The target, an HIT domain-containing protein from Actinomycetota: MSSIFTRILTREIPGHILWEDSECFAFLDIRPINRGHTLVVPIQEIDMWTDLSAETASHCMRVAQTIGKAQMKAYKPNRVGLIIAGFEVSHVHLHVIPIDDMSHLDFANANSDISSDELTEDLELLTRCLTEAGHTNN

The starting binder, a nanobody: EVQLQESGGGLVQAGGSLRLSCAASGSTSSIFAMGWYRQAPGKQREVVAVIIGDGLANYVDSVKGRFTISRDNAKNTVYLQMNSLKPEDTAVYYCNVINLRNGDLQEWGKGTLVTVSS

A model of the two together, with the target as the first chain:
Amino acid sequence: MSSIFTRILTREIPGHILWEDSECFAFLDIRPINRGHTLVVPIQEIDMWTDLSAETASHCMRVAQTIGKAQMKAYKPNRVGLIIAGFEVSHVHLHVIPIDDMSHLDFANANSDISSDELTEDLELLTRCLTEAGHTNN
Amino acid sequence: EVQLQESGGGLVQAGGSLRLSCAASGSTSSIFAMGWYRQAPGKQREVVAVIIGDGLANYVDSVKGRFTISRDNAKNTVYLQMNSLKPEDTAVYYCNVINLRNGDLQEWGKGTLVTVSS
């Protein structure tokens, strides 16, 4: 049975996908802590990030950094945070989050009421920033 | 745990319409997605439409333009408006929710039969 993240990749479940390559994909979190909150997900369904191959883990980190650079340009936050937790979905995902202070690393502060229009705005903005940095949706 | 109750199935002539409803009750605060799947005799269950958030939806190609999924978040209810029905739409239609509380767990309704006569 495919994870919900794989079902987003295959378009069974709707999502705001901003990155797709041969090893991973990334999409906006529907419950963002801050606008632009992105999940970077390896295509291979592995539960624990410590069980990823070094190659896959390194690739996901490079993509997370690339997305973080786009977030710095798009939102001009004080920092970009990076969290790997995995308690809800048993498929590795890296949270890449624009943050201004430590409260923005607390999932209790996630916004469960963001609209689809707001998520579309974030997708368009981040996609433009990625394109201007020389990346295409692969 | 989430309990799902479908309604609205039945027999309809080709070209007709039906509206399916599915009410979710129980631990609904962690519902990520709601959707409709169908299973025709001798076939695998297939996605029909899935909706997330306040209304972002995807549809299988064979129903685009004819079916509309919607949800009423205050009632935790998902609807499927089925128009221009064809005999190949005959199937048991299942309500589905994806609840993040227990990882990738899905909850399924018991199904409601839709029969489209030619």

The site centered on the target's N-terminal helix (Ile4, Arg7, Ile8) and the following loop (Arg11 to Pro14), with Ile30, Glu88 and Ser116 around them. The nanobody's CDR1 and CDR3 met the helix, its framework residue Tyr37 hydrogen-bonded to target Arg7 and Glu12, and its CDR2 covered target Pro14 and reached Ser116.

Numbering is sequential along each chain, not by an antibody scheme. All structures and binding effects were computed, and none has been tested experimentally.

## Mutant 1: positions 58 and 100

Given Asn58 to Asp and Leu100 to Met, the mutant was expected to fall far short of the parent sequence in binding. Asn58 had hydrogen-bonded to the backbone of target Arg11. Aspartate lacks the amide donor, which may have mattered, but the mutant yielded no reliable complex to inspect.

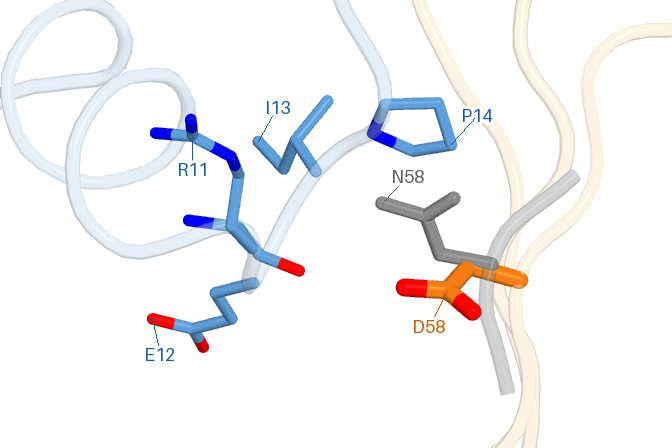
Asn58 to Asp near target Arg11 and Pro14, with the old side chain gray, the new one orange and target residues blue. Only one of the repeated predictions is pictured each time, with dashes for its possible hydrogen bonds; the description keeps to bonds found in a majority of the models.

## Mutant 2: positions 54 and 56

With Asp54 to Ile and Leu56 to Phe, the nanobody ended up with worse predicted binding. Phe56 spread from target Pro14 onto Gly15 and His16, but Ile54 lost aspartate's hydrogen bonds to target Ser116, and CDR3 lost its bonds to target Arg7 and Glu88. The added packing apparently did not compensate.

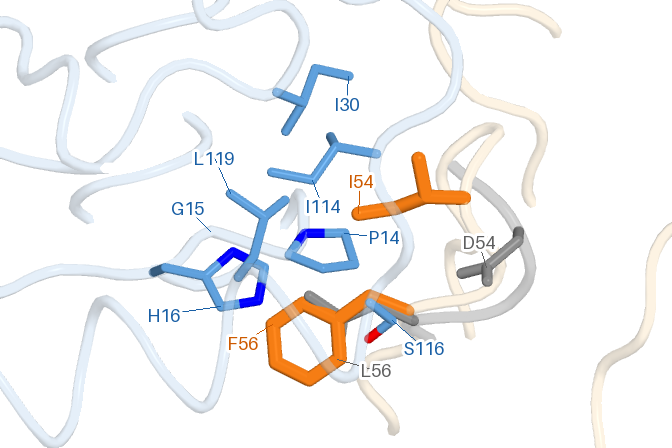
Leu56 to Phe and Asp54 to Ile beside target Pro14, His16 and Ser116.

## Mutant 3: positions 53, 54, 100 and 104

When Gly53 to Trp, Asp54 to Ser, Leu100 to Asn and Asp104 to Met were introduced, the computed verdict was severe impairment. Of the replaced residues, only Asp54 had been firmly engaged, at target Ser115 and Ser116. The mutant could not be placed convincingly, leaving the cause open.

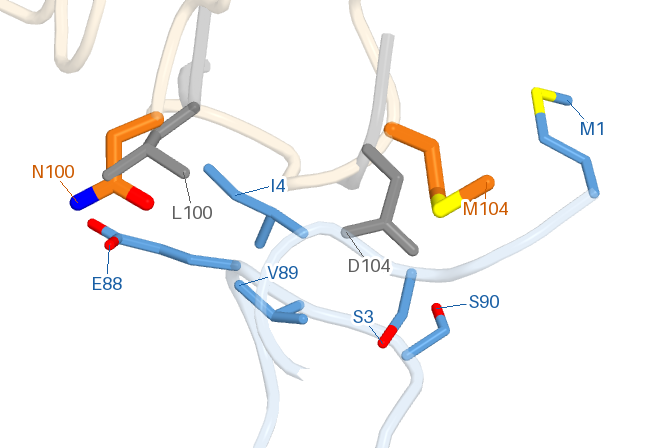
Asp104 to Met and Leu100 to Asn near target Ser3, Ile4 and Glu88.

## Mutant 4: positions 98 and 103

Once Ile98 to Tyr and Gly103 to Glu were made, the nanobody was predicted to bind about equally well. Tyr98 hydrogen-bonded to target Glu12, while binder Tyr37 lost its bonds to target Arg7 and Glu12. Glu103 lay against target Ser3 but lacked glycine's backbone bond to target Glu88. Gains and losses seemed to cancel, and neither mutation was kept.

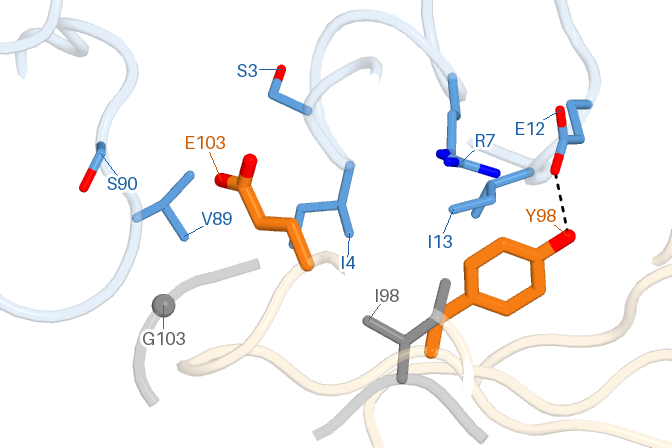
Ile98 to Tyr and Gly103 to Glu with target Ser3, Arg7 and Glu12.

## Mutant 5: positions 52 and 54

For Ile52 to Val and Asp54 to Gly, binding was expected to fall. Val52 still rested on target Pro14, and Gly54 made a main-chain hydrogen bond with target Ser116. The aspartate side chain's bonding and packing were gone, which was plausibly the greater cost.

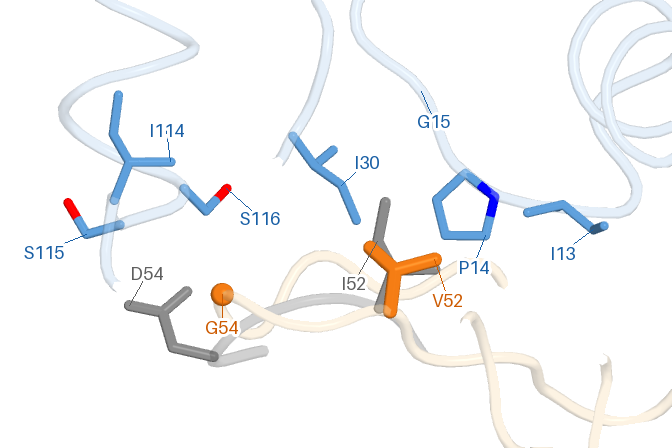
Ile52 to Val and Asp54 to Gly near target Pro14, Ser115 and Ser116.

## Mutant 6: positions 52, 53, 54 and 98

Together, Ile52 to Asp, Gly53 to Gln, Asp54 to Asn and Ile98 to Leu disfavored binding in the model. Gln53 reached target Ile30, but Asn54 left target Ser116 for the backbone of Ile114, and Leu98 lost target Ile4. Asp52 also set a charge against the target's nonpolar Pro14, probably a poor match.

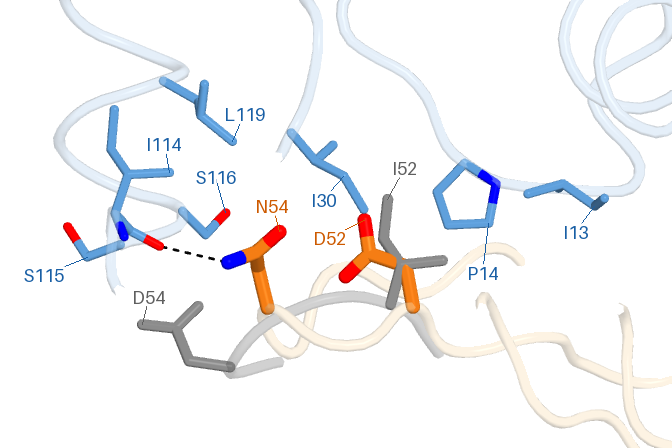
Asp54 to Asn and Ile52 to Asp with target Pro14, Ile114 and Ser116.

## Mutant 7: positions 32, 54, 98 and 104

Given Phe32 to Tyr, Asp54 to His, Ile98 to Leu and Asp104 to Asn, the mutant was expected to bind less well than the parent sequence. Tyr32 shifted from target Ile8 to Ile4, and Asn104 bonded to the backbone of that same Ile4. His54 lay against target Ile30, Ser116 and Leu119 without aspartate's hydrogen bonds, and Leu98 lost target Ile13. Those losses may have outweighed the gains.

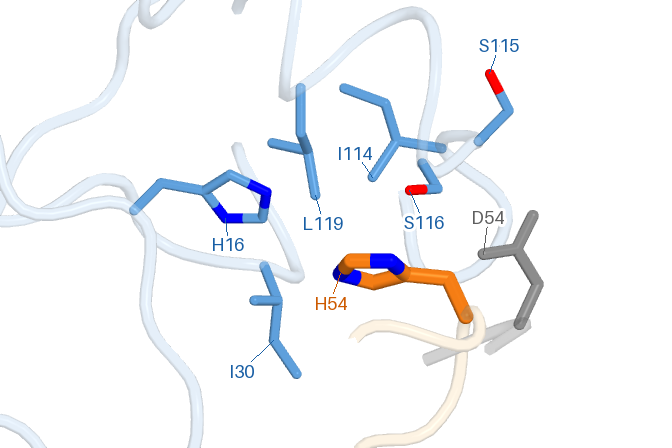
Asp54 to His among target Ile30, Ser116 and Leu119.

## Mutant 8: positions 32 and 101

With Phe32 to Tyr and Arg101 to Gly, the nanobody ended up with better predicted binding. Tyr32 kept target Ile8 and Ile30 and added Ile4, covering more of this hydrophobic patch, although binder Gly103 lost its bond to target Glu88. Position 101 made no consistent contact either way, so any effect there was presumably indirect, through loop flexibility or charge. Both mutations entered the parent sequence.

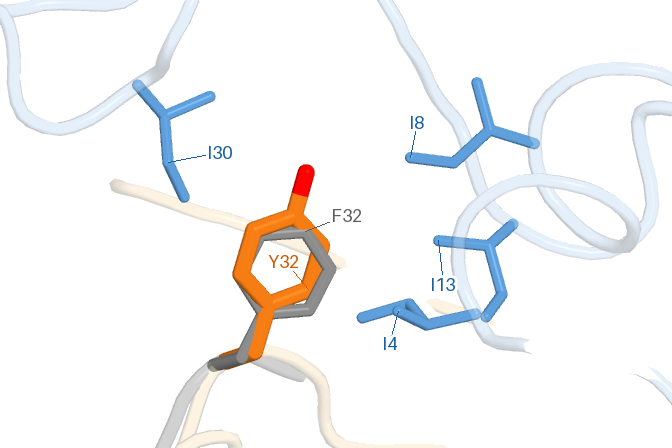
Phe32 to Tyr among target Ile4, Ile8, Ile13 and Ile30.

## Mutant 9: positions 58 and 106

When Asn58 to Ser and Gln106 to Asp were introduced, the computed verdict was improvement. Gln106 had only grazed target Arg7 in the parent sequence, whereas Asp106 formed a salt bridge with it. Ser58 stayed on target Pro14 and moved its hydrogen bond from the backbone of target Arg11 to that of Glu12. The charge pair seemed the likelier explanation, though it was not tested alone. Both were carried forward.

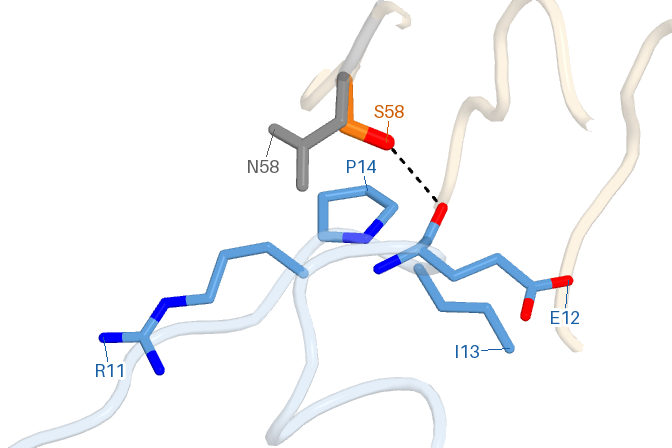
Asn58 to Ser beside target Arg11, Glu12 and Pro14.

## Mutant 10: positions 55 and 100

Once Gly55 to Tyr and Leu100 to Gly were made, the nanobody was predicted to bind far worse. Tyr55 settled against target Ser116, and neighboring binder Asp54 lost its hydrogen bonds there, suggesting that the ring displaced it. Gly100 also gave up leucine's light contacts with target Ile4, Arg31 and Glu88.

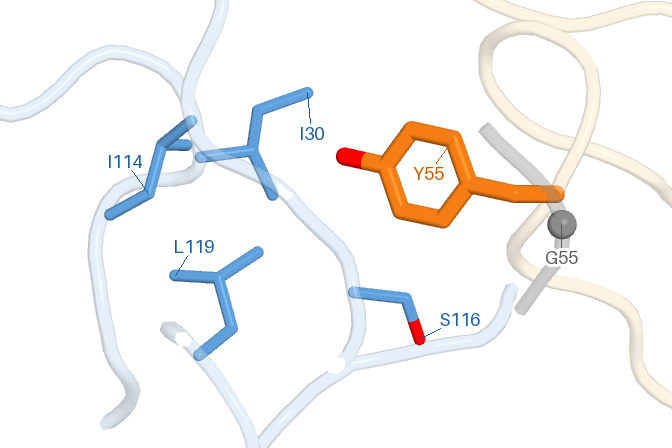
Gly55 to Tyr near target Ser116 and Leu119.

## Mutant 11: positions 58 and 104

For Ser58 to His and Asp104 to His, binding was expected to fall steeply. His58 spread over target Arg11 and Glu12, bonding to the backbone of Arg11. His104 lay against target Glu88 and Val89, without aspartate's packing and hydrogen bond at target Ile4. That may have loosened CDR3 from the helix.

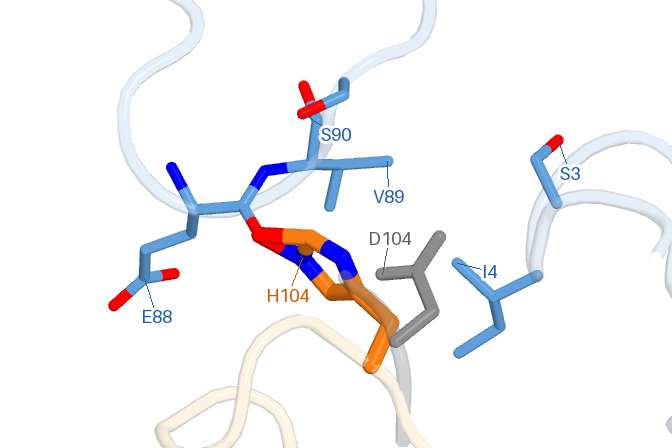
Asp104 to His with target Ile4, Glu88 and Val89.

## Mutant 12: positions 54 and 56

Within CDR2, Asp54 to Asn and Leu56 to Pro strongly disfavored predicted binding. Asn54 lost the bonds to target Ser116 and merely brushed Ser112 to Ile114, while Pro56 lost target Gly15. Asparagine is close to aspartate in size, so the charge may have mattered, but proline could equally have distorted the loop.

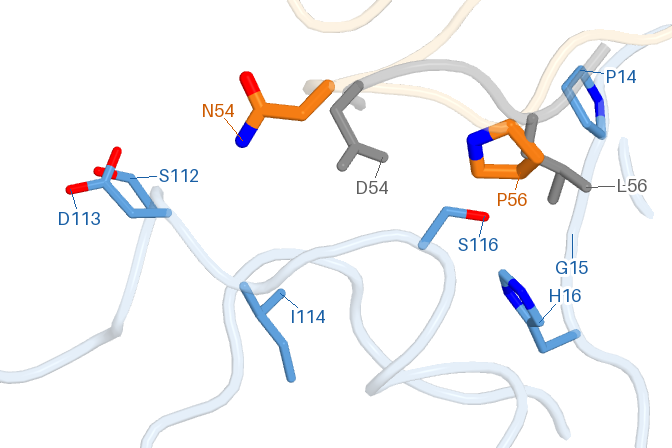
Leu56 to Pro and Asp54 to Asn near target Pro14, His16, Ile114 and Ser116.

## Mutant 13: positions 52, 57, 98 and 104

Given Ile52 to Ala, Ala57 to Thr, Ile98 to Val and Asp104 to Gln, the mutant was expected to surpass the parent sequence in binding. Ala52 and Val98 touched less of the target than the isoleucines had, and Thr57 remained peripheral. Gln104 kept the bond to the backbone of target Ile4 and added packing against Ser3.

Elsewhere, binder Tyr32 reached target Ile13, and binder Asp54 gained target Ile30 while exchanging its earlier bonds to target Ser116 for one between backbones. Smaller side chains may have let the loops settle differently. All four mutations were kept, with none individually responsible as far as could be told.

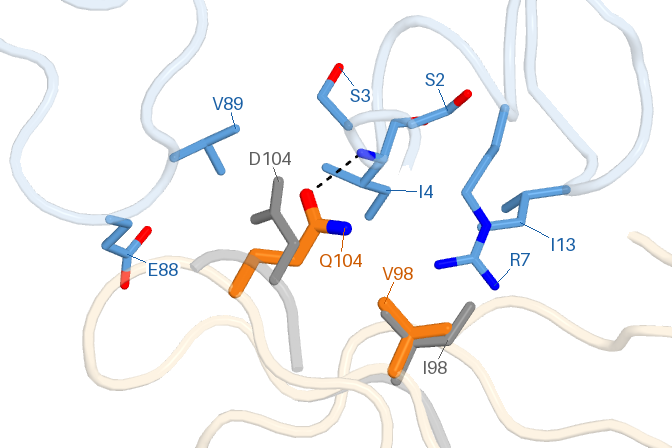
Asp104 to Gln and Ile98 to Val beside target Ser3, Ile4 and Arg7.

## Mutant 14: positions 29, 32, 56 and 106

With Ser29 to Asn, Tyr32 to Leu, Leu56 to His and Asp106 to Ala, predicted binding ended up far worse. The mutations removed the ring on the target's isoleucine patch, the leucine along target Pro14 to His16, and the acid paired with target Arg7. No dependable structure emerged to distinguish these losses.

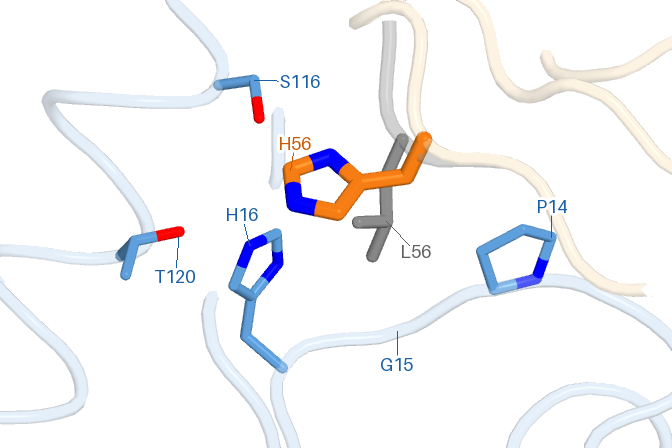
Leu56 to His near target Pro14, Gly15 and His16.

## Mutant 15: positions 54 and 106

When Asp54 to His and Asp106 to Gly were introduced, the computed verdict was severe impairment. Asp54 had hydrogen-bonded to target His16 and Ser116, and Asp106 had paired with target Arg7. Removing both carboxylates probably weakened two separate attachments, although the mutant's placement was too uncertain to confirm this.

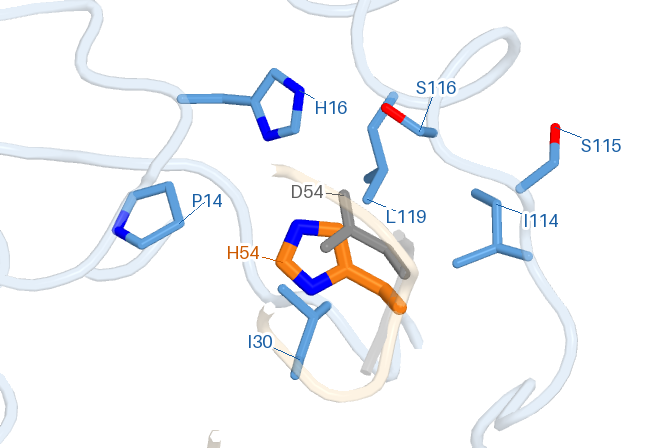
Asp54 to His near target His16, Ile30 and Ser116.

## Mutant 16: positions 96 and 103

Once Asn96 to Asp and Gly103 to Thr were made, the nanobody was predicted to bind much worse. Asp96 lost only a glancing contact with target Arg7. Thr103 lacked the backbone bond to target Glu88 that glycine had regained in the parent sequence, and binder Gln104 came away from target Ser3 and Ile4. Branched threonine may have fitted this loop poorly.

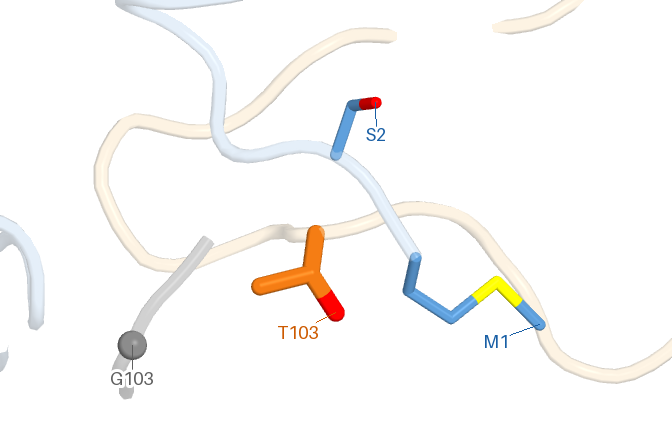
Gly103 to Thr near target Met1 and Ser2, with the old binder superimposed on the new pose.

## The resulting design

Mutant 13 was the best overall, with far better predicted binding than the start and a confidently modeled interface. It carried Phe32 to Tyr, Ile52 to Ala, Ala57 to Thr, Asn58 to Ser, Ile98 to Val, Arg101 to Gly, Asp104 to Gln and Gln106 to Asp.

Its sequence: EVQLQESGGGLVQAGGSLRLSCAASGSTSSIYAMGWYRQAPGKQREVVAVIAGDGLTSYVDSVKGRFTISRDNAKNTVYLQMNSLKPEDTAVYYCNVVNLGNGQLDEWGKGTLVTVSS

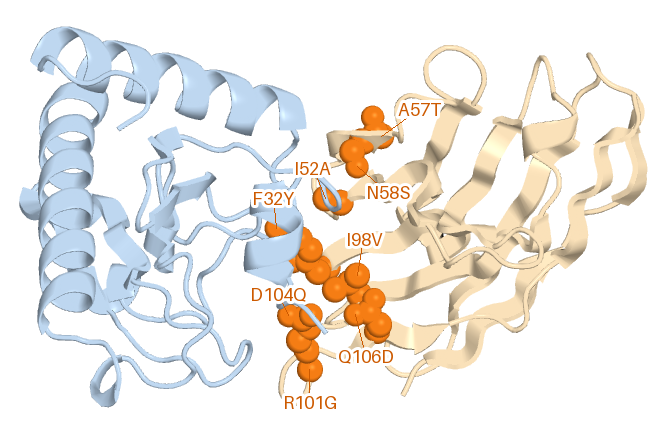
The whole final complex, target pale blue and binder pale orange, with side chains that differ from the start as orange spheres.

The predictions favored hydrophobic cover for the target's isoleucines and Pro14: an aromatic ring at binder position 32 and aliphatic side chains at 50, 56, 98 and 100. Around that, they favored polar attachments, with Asp54 at target His16 and Ser116, Tyr37 and a small Ser58 at target Glu12, and Asp106 opposite target Arg7. In CDR3, they also favored Gly103 followed by a residue able to hydrogen-bond to the backbone of target Ile4, such as Gln104.

The changes to avoid were replacing binder Asp54 or Leu100, removing the acid at 106, or placing bulky rings at 55, 56, 58 or 104. Each appeared only in mutants with poorer predicted binding, but always alongside other mutations, so these preferences remained inferences.